User: The target is a DUF1476 domain-containing protein from a Caulobacter species.

Target sequence: MTTFDDREHAFEAHFAFEEELEFKVRARRDRLVGLWAGGLMGLKDAELEAYVASLVHADLSTPGTEEVYQKVVADFGRHSVAIRPQEVRARIAELTVEARDHMGVDAGADQL

Starting minibinder: QDDEEVDEIYRELMAEAYKLARRLRKRPKNLKEIRKEFRKMARYVRDVAEEHLDENEDDSEKVKRYVKAIILILADLFEEAVERAKKQ

Predicted starting complex, target first:
Amino acid sequence: MTTFDDREHAFEAHFAFEEELEFKVRARRDRLVGLWAGGLMGLKDAELEAYVASLVHADLSTPGTEEVYQKVVADFGRHSVAIRPQEVRARIAELTVEARDHMGVDAGADQL
Amino acid sequence: QDDEEVDEIYRELMAEAYKLARRLRKRPKNLKEIRKEFRKMARYVRDVAEEHLDENEDDSEKVKRYVKAIILILADLFEEAVERAKKQ
């Protein structure tokens, strides 16, 4: 077994640079979408957190935004949220822009 | 099977990250303590991931992708905790 320092460095070096920017945006976008959608569904505390985690999980193996959009629309149907599908798509686009703005203040990841 | 194990680990680690954030909202701490708690959580996440990479190389890309997502979300939670502490 190597030391945790050696493995942390080697592990982080396996992340490809060209994917890193879009992966960061995607992960942040998914959390913001989950918070927004879960809030409208009345989810709170651990339930909201679990929803965000499930949304991020569902999206990580799927290219593009269709999995997130489709999941939110289906979930809104189950919770009787009266947000139209085109508004869901528009909101996801807005939150994608917001997630990209966080790239300029990515100091938190450096602290970890 | 292996995918289900990795998915379960993902859910557990995300739950732990959120428990930390929730604990800090209820019992605010200074910036130095907030950083220490989040760095400890990030180390724990990486340690769990490292253990599973040693046990199953076939799932290594999925584990790496999940860990990266968790670390990025943890960084967001850290920044939120810092902003909250500055307003207090």
């Amino acid at each position: 077994m190597t030391t945790f320092d050696d493995r942390e460095h080697a592990f982080e070096a396996h992340f490809a640079f060209e994917e890193e920017l879009e992966f960061k945006v995607r992960a942040r976008r998914d959390r913001l979408v989950g918070l927004w959608a879960g809030g409208l569904m009345g989810l709170k505390d651990a339930e909201l957190e679990a929803y965000v985690a499930s949304l991020v999980h569902a999206d990580l193996s799927t290219p593009g935004t269709e999995e997130v959009y489709q999941k939110v629309v289906a979930d809104f149907g189950r919770h009787s949220v009266a947000i139209r599908p085109q508004e869901v798509r528009a909101r996801i686009a807005e939150l994608t822009v917001e997630a990209r703005d966080h790239m300029g203040v990515d100091a938190g990841a450096d602290q970890l | 099977q292996d995918d289900e194990e990795v998915d379960e680990i993902y859910r557990e680690l995300m739950a732990e990250a959120y428990k930390l954030a929730r604990r800090l909202r209820k019992r605010p701490k200074n910036l130095k303590e907030i950083r220490k708690e989040f760095r400890k959580m990030a180390r724990y996440v990486r340690d769990v991931a490292e253990e599973h990479l040693d046990e199953n190389e076939d799932d290594s890309e999925k584990v790496k992708r999940y860990v990266k997502a968790i670390i990025l979300i943890l960084a967001d939670l850290f920044e939120e905790a810092v902003e909250r502490a500055k307003k207090q």

Expert: Every structure and outcome here comes from computational prediction, with nothing measured in an assay.

User: Hypothetically, would A to L at position 42, together with F to Y at position 78, make this binder worse or better?

Expert: Worse, by prediction. Binder A42 in helix 2 grazes target L112, while F78 in helix 3 rests against target G108 and Q111. The mutant cannot be placed reliably. Extra bulk may crowd the target's C-terminal end, but neither mutation can be singled out.

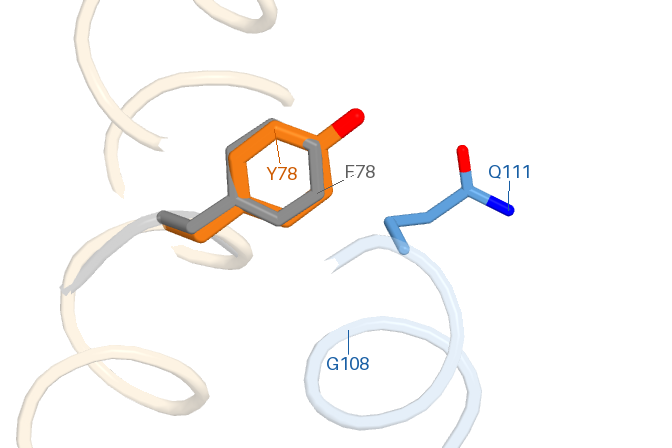
F to Y at position 78 near target G108 and Q111, with the old side chain gray, the new one orange and target residues blue. In every panel, a dashed line is a polar contact in that particular model; the text counts only contacts that most of the models share.

User: How does R to H at position 46 change binding?

Expert: It is predicted to erode binding. R46 in the binder's helix 2 hydrogen-bonds to the backbone of target L112. The mutant's pose is uncertain, but the shorter histidine probably cannot reach that far.

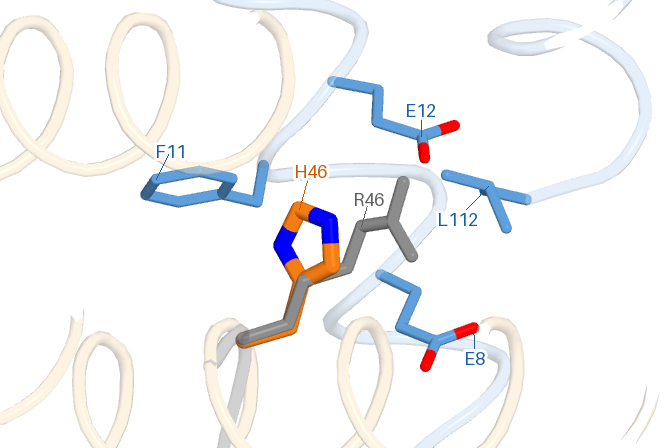
R to H at position 46, with target E8, F11, E12 and L112.

User: Would Y to H at position 18 likely compromise the binder's hold?

Expert: Yes, the modelled hold weakens. Y18 in the binder's helix 1 lies against target E49. A smaller, more polar ring may cover that side chain less well, though no dependable pose emerges to confirm it.

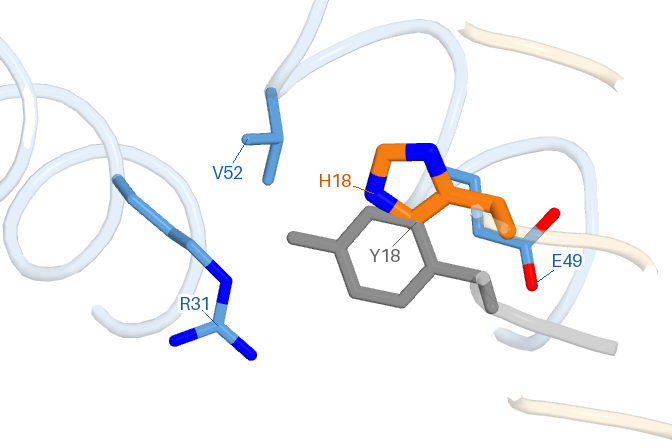
Y to H at position 18, with target R31, E49 and V52.

User: Would D to L at position 59 make binding worse or better?

Expert: Better, in the prediction. Neither residue at this spot in the binder's helix 3 keeps a steady contact with the target. Elsewhere, binder L72 gains contact with target A27. Leucine favors helices more than aspartate does, so the benefit may be indirect. This mutant becomes the parent, the design that further mutations build on.

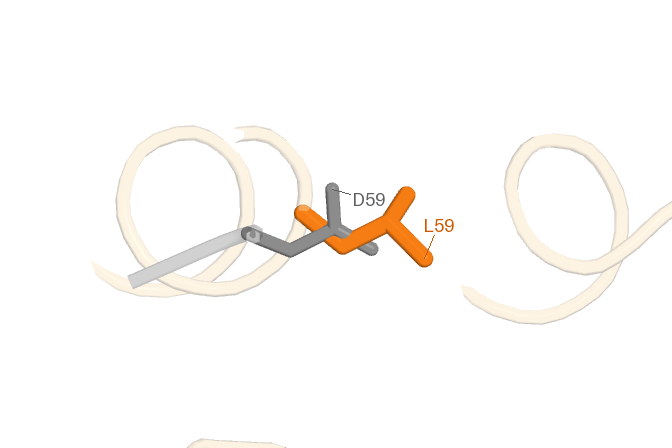
D to L at position 59, with no target residue close enough to draw.

User: What does K to M at position 68 do to binding?

Expert: It lowers predicted binding. In the parent, K68 in helix 3 forms a salt bridge with target E20 and leans on target F23. The mutant has no trustworthy pose. Methionine offers a similar greasy stem without the charge, which suggests that the salt bridge matters.

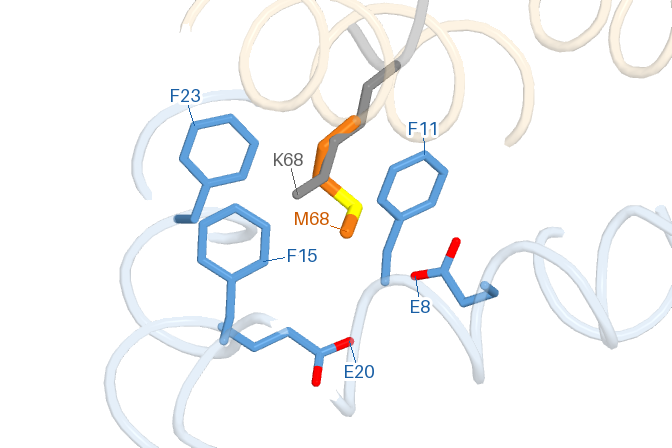
K to M at position 68, with target residues including E20 and F23.

User: Would Y to A at position 10, plus R to M at position 22, loosen the hold?

Expert: Yes, the predicted hold is far weaker. In the binder's helix 1, Y10 hydrogen-bonds to the backbone of target A53 and nestles against A53 and H57, while R22 forms a salt bridge with target E49. Alanine lacks the ring and hydroxyl, and methionine lacks the charge. The mutant's placement is unreliable, and either mutation could be responsible.

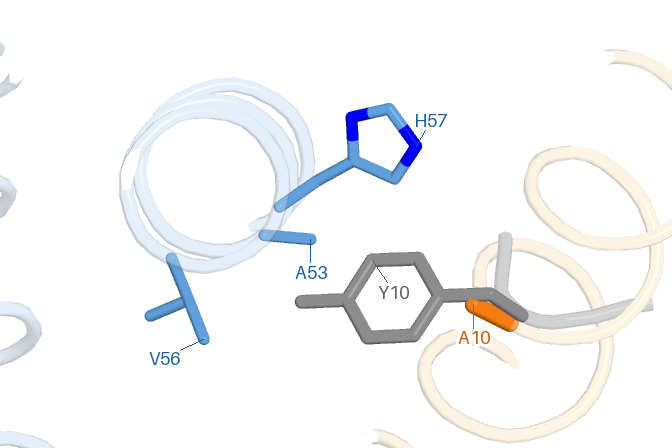
Y to A at position 10, with target A53, V56 and H57.

User: Is the binder worse or better with I to V at position 71?

Expert: Far worse, as modelled. Binder I71 in helix 3 only brushes target L112, and the mutant finds no convincing pose. So light a contact does not explain the drop. The missing methyl group may help hold the binder's own helices together.

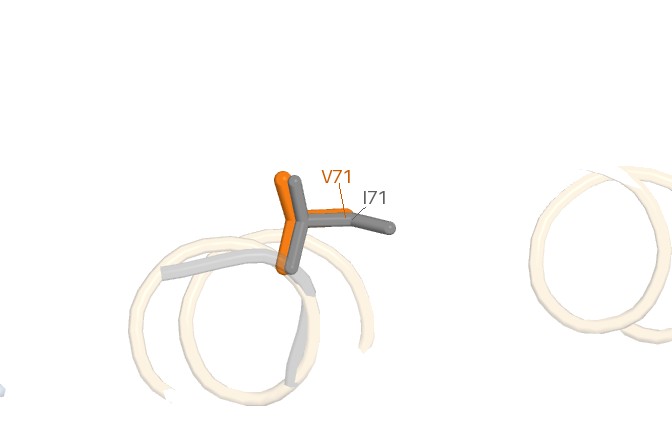
I to V at position 71, with no target residue near enough to show.

User: Briefly, how does L to Y at position 72 affect binding?

Expert: It greatly boosts predicted binding. Binder L72 in helix 3 sits against target F23, K24 and A27. Tyrosine keeps F23 and K24, gives up A27, reaches E20 and A109, and hydrogen-bonds to E20. Its ring seems to suit this broad patch, with the hydroxyl serving the acidic edge.

Binder L74 and F78 also gain contact with target L112, although I73 loses its contact with target R31 and D76 its salt bridge there. The new parent carries L59 and Y72.

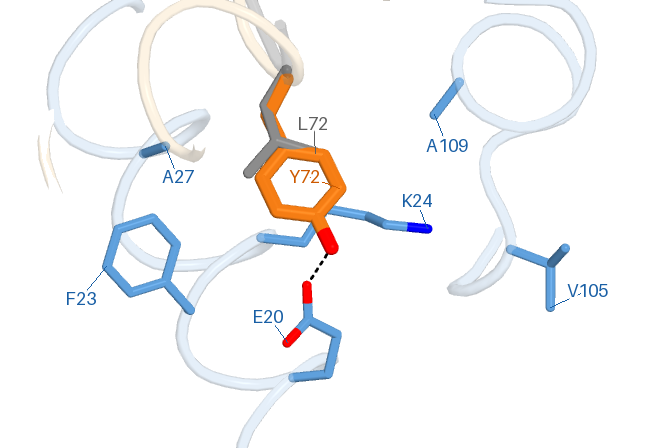
L to Y at position 72, with target residues including E20, F23, K24, A27 and A109.

User: Would Y to V at position 18 compromise the hold?

Expert: Yes, severely, according to the prediction. Valine still touches target E49, but binder R25 loses its salt bridge to E49 and L74 loses target L112. Binder E79 gains a hydrogen bond to target H102. Removing the large ring may let helix 1 settle less favorably.

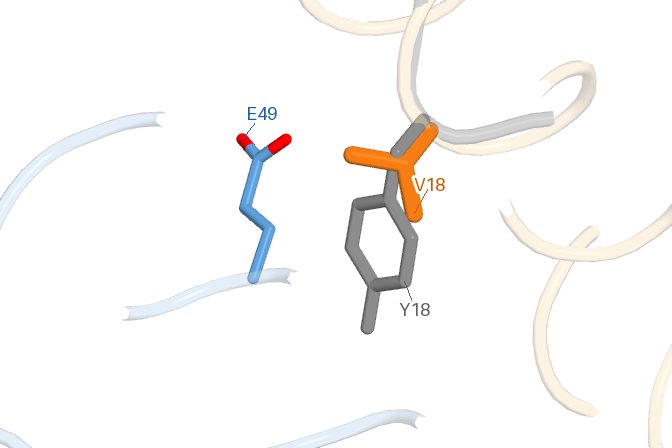
Y to V at position 18, beside target E49.

User: Would Y to V at position 18, combined with R to M at position 22, be worse or better?

Expert: Better than the parent, by prediction. Binder V18 touches target A46 as well as E49. M22 trades arginine's salt bridge with E49 for close contact with target D45 and A46. Binder R25 gains a salt bridge to D45, though it also nears the like-charged target R31. Elsewhere, binder I73 shifts from target V56 to A27, and L74 and F78 lose target L112.

Since V18 alone fares far worse, M22 makes the difference in this setting, perhaps by letting helix 1 fit snugly around A46. Both mutations join L59 and Y72 in the parent.

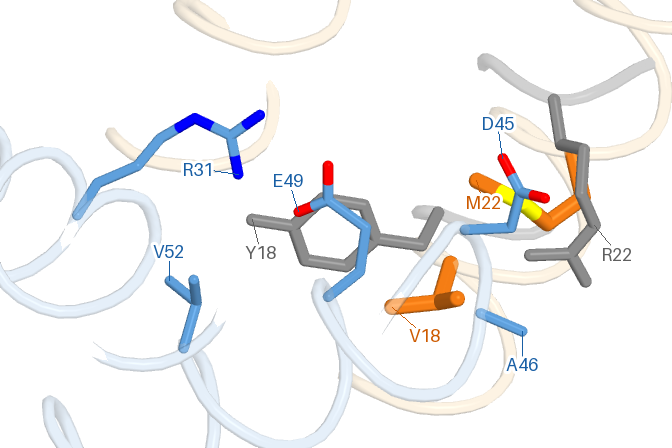
Y to V at position 18 and R to M at position 22, with target residues including D45, A46 and E49.

User: How do V to I at position 45 and I to F at position 70 together change binding?

Expert: They sharply erode predicted binding. Neither binder V45 in helix 2 nor I70 in helix 3 steadily touches the target, and the mutant cannot be positioned with confidence. Both mutations add bulk, which might strain the binder's core.

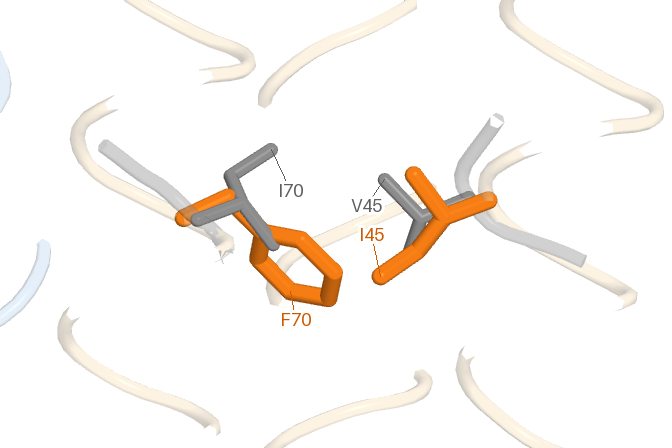
V to I at position 45 and I to F at position 70, with no target residue in drawing range.

User: Would I to F at position 70 alone weaken the hold?

Expert: Yes, the computed hold is much weaker, again without a reliable pose. F70 is therefore enough to cause a large drop, possibly because its rigid ring fits poorly between the binder's helices. The effect of I45 alone remains unknown.

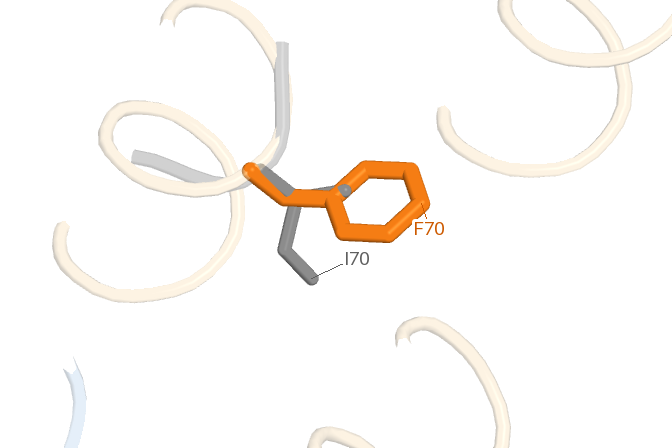
I to F at position 70, with no target residue close enough to appear.

User: Would A to L at position 69 make the binder worse or better?

Expert: Far worse, in the model. Binder A69 in helix 3 touches target F23, and leucine adds V56 and L60. However, binder R65 loses its hydrogen bond to the L60 backbone, and I73 moves off target A27 and R31 onto V56. Leucine probably acts as a wedge, gaining contacts while displacing its neighbors.

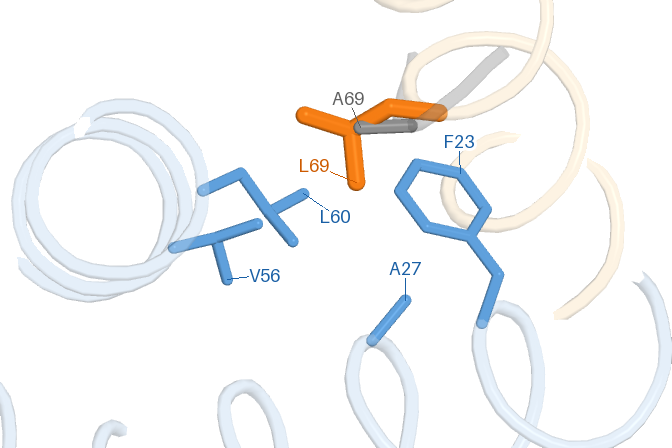
A to L at position 69, with target F23, A27, V56 and L60.

User: What does V to E at position 18 do to binding?

Expert: It cuts predicted binding steeply. Binder V18 lies against target A46 and E49. Glutamate forms a salt bridge with target R31, but loses A46 and puts a negative charge beside E49. The bridge from binder R25 to target D45 also goes, as does the contact of Y72 with target A109. Repulsion and poorer fit plausibly outweigh the new bridge.

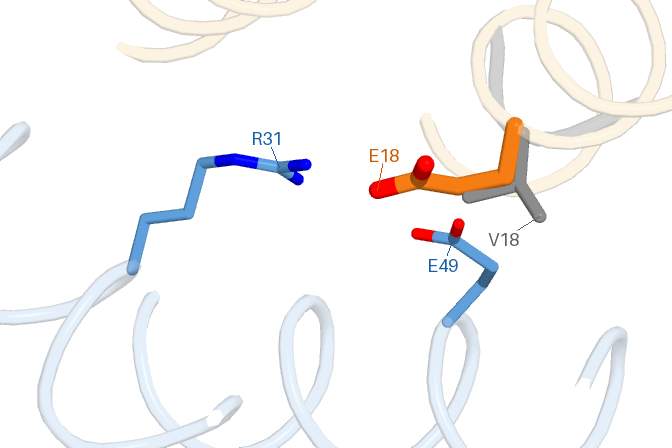
V to E at position 18, with target R31 and E49.

User: Would Y to A at position 72, along with I to L at position 73, compromise the hold?

Expert: Yes, the expected hold falls a long way, and no credible pose remains. Alanine cannot supply the hydrogen bond from binder Y72 to target E20, or its broad coverage of F23, K24 and A109. Leucine also reshapes the side chain facing target A27 and R31, so this mutant alone cannot separate the two effects.

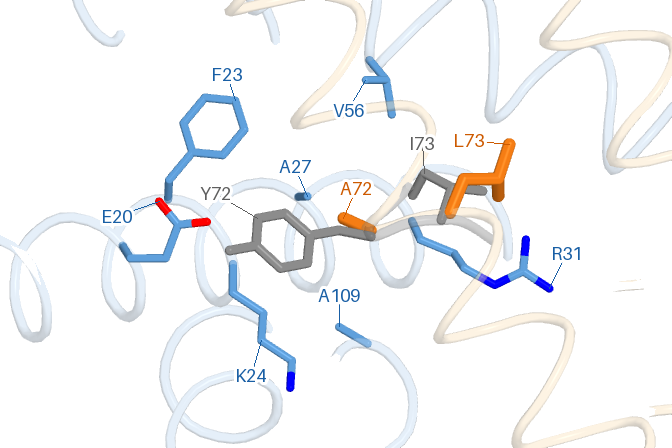
Y to A at position 72 and I to L at position 73, with target residues including E20, F23, A27 and R31.

User: Is I to L at position 73 worse or better by itself?

Expert: Neither, as predicted binding is about the same. Leucine keeps target R31 and exchanges A27 for V56, so either hydrophobic shape seems acceptable. That points to the loss of Y72 as the main problem in the double mutant. The parent keeps I73.

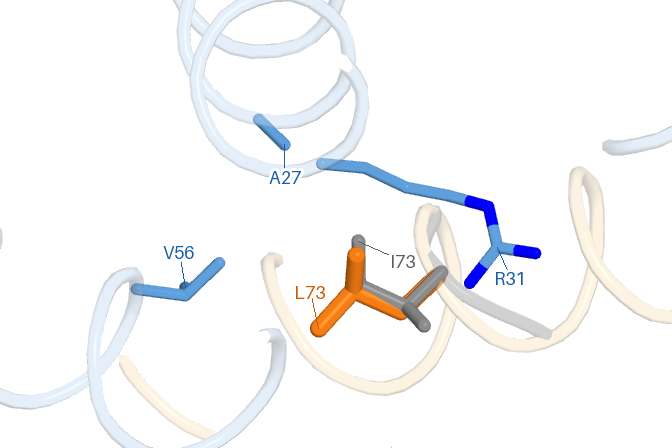
I to L at position 73, with target A27, R31 and V56.

User: How does A to V at position 21 change binding?

Expert: It leaves predicted binding roughly as is. Neither residue at this site in the binder's helix 1 steadily meets the target. Binder A69 gains target L60, while R25, R65 and Y66 each lose a polar link to the target, at little apparent net cost. The parent keeps A21.

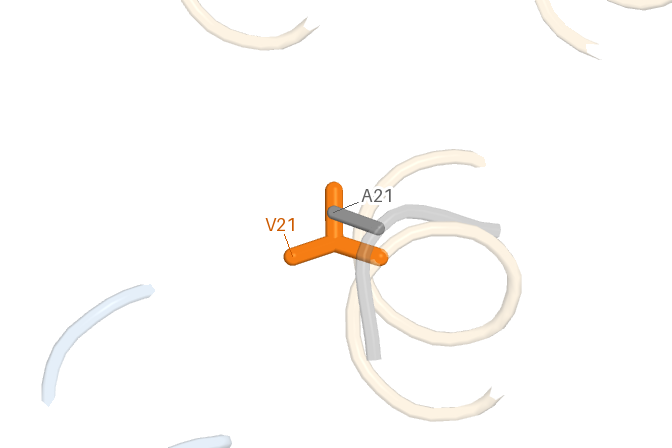
A to V at position 21, with no target residue near enough to draw.

User: Would Q to S at position 1 compromise the hold?

Expert: Unlikely; the modelled hold stays about the same. This swap at the binder's N-terminal tip exchanges one polar residue for another, and neither has a lasting target contact. The parent is unchanged.

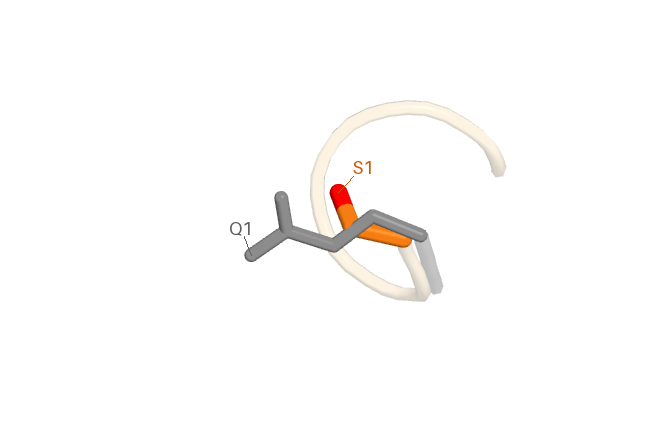
Q to S at position 1, with no target residue close enough to show.

User: Which design is best overall, and what does this target want from a binder?

Expert: The best carries Y to V at position 18, R to M at position 22, D to L at position 59 and L to Y at position 72. It is predicted to bind far better than the starting design, with a confidently modelled interface.

Its sequence: QDDEEVDEIYRELMAEAVKLAMRLRKRPKNLKEIRKEFRKMARYVRDVAEEHLDENEDLSEKVKRYVKAIIYILADLFEEAVERAKKQ

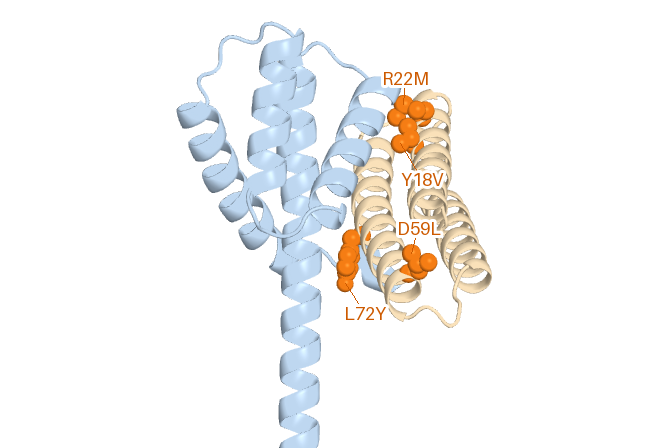
The final complex, with the target pale blue, the binder pale orange and the side chains that differ from the start as orange spheres.

In the binder's helix 3, the predictions favor tyrosine at 72, spanning target E20, F23, K24 and A109, and a positive side chain at 68 for E20. Position 69 does better small, while 73 accepts isoleucine or leucine beside target R31. Binder D76 and E80 form salt bridges with target R28 and R31, though no mutant tests them.

In helix 1, the predictions favor V18 paired with M22 against target D45, A46 and E49, with R25 bridging both acids. Binder Y10 against target A53 and H57 looks worth keeping, although it is never changed alone. In helix 2, a long arginine at 46 is favored for reaching the backbone of target L112. Away from the interface, leucine is preferred to aspartate at 59.

The predictions disfavor histidine or glutamate at 18, valine there while R22 remains, leucine's bulk at 69, and both F70 and V71, even though those last two positions have little direct contact with the target.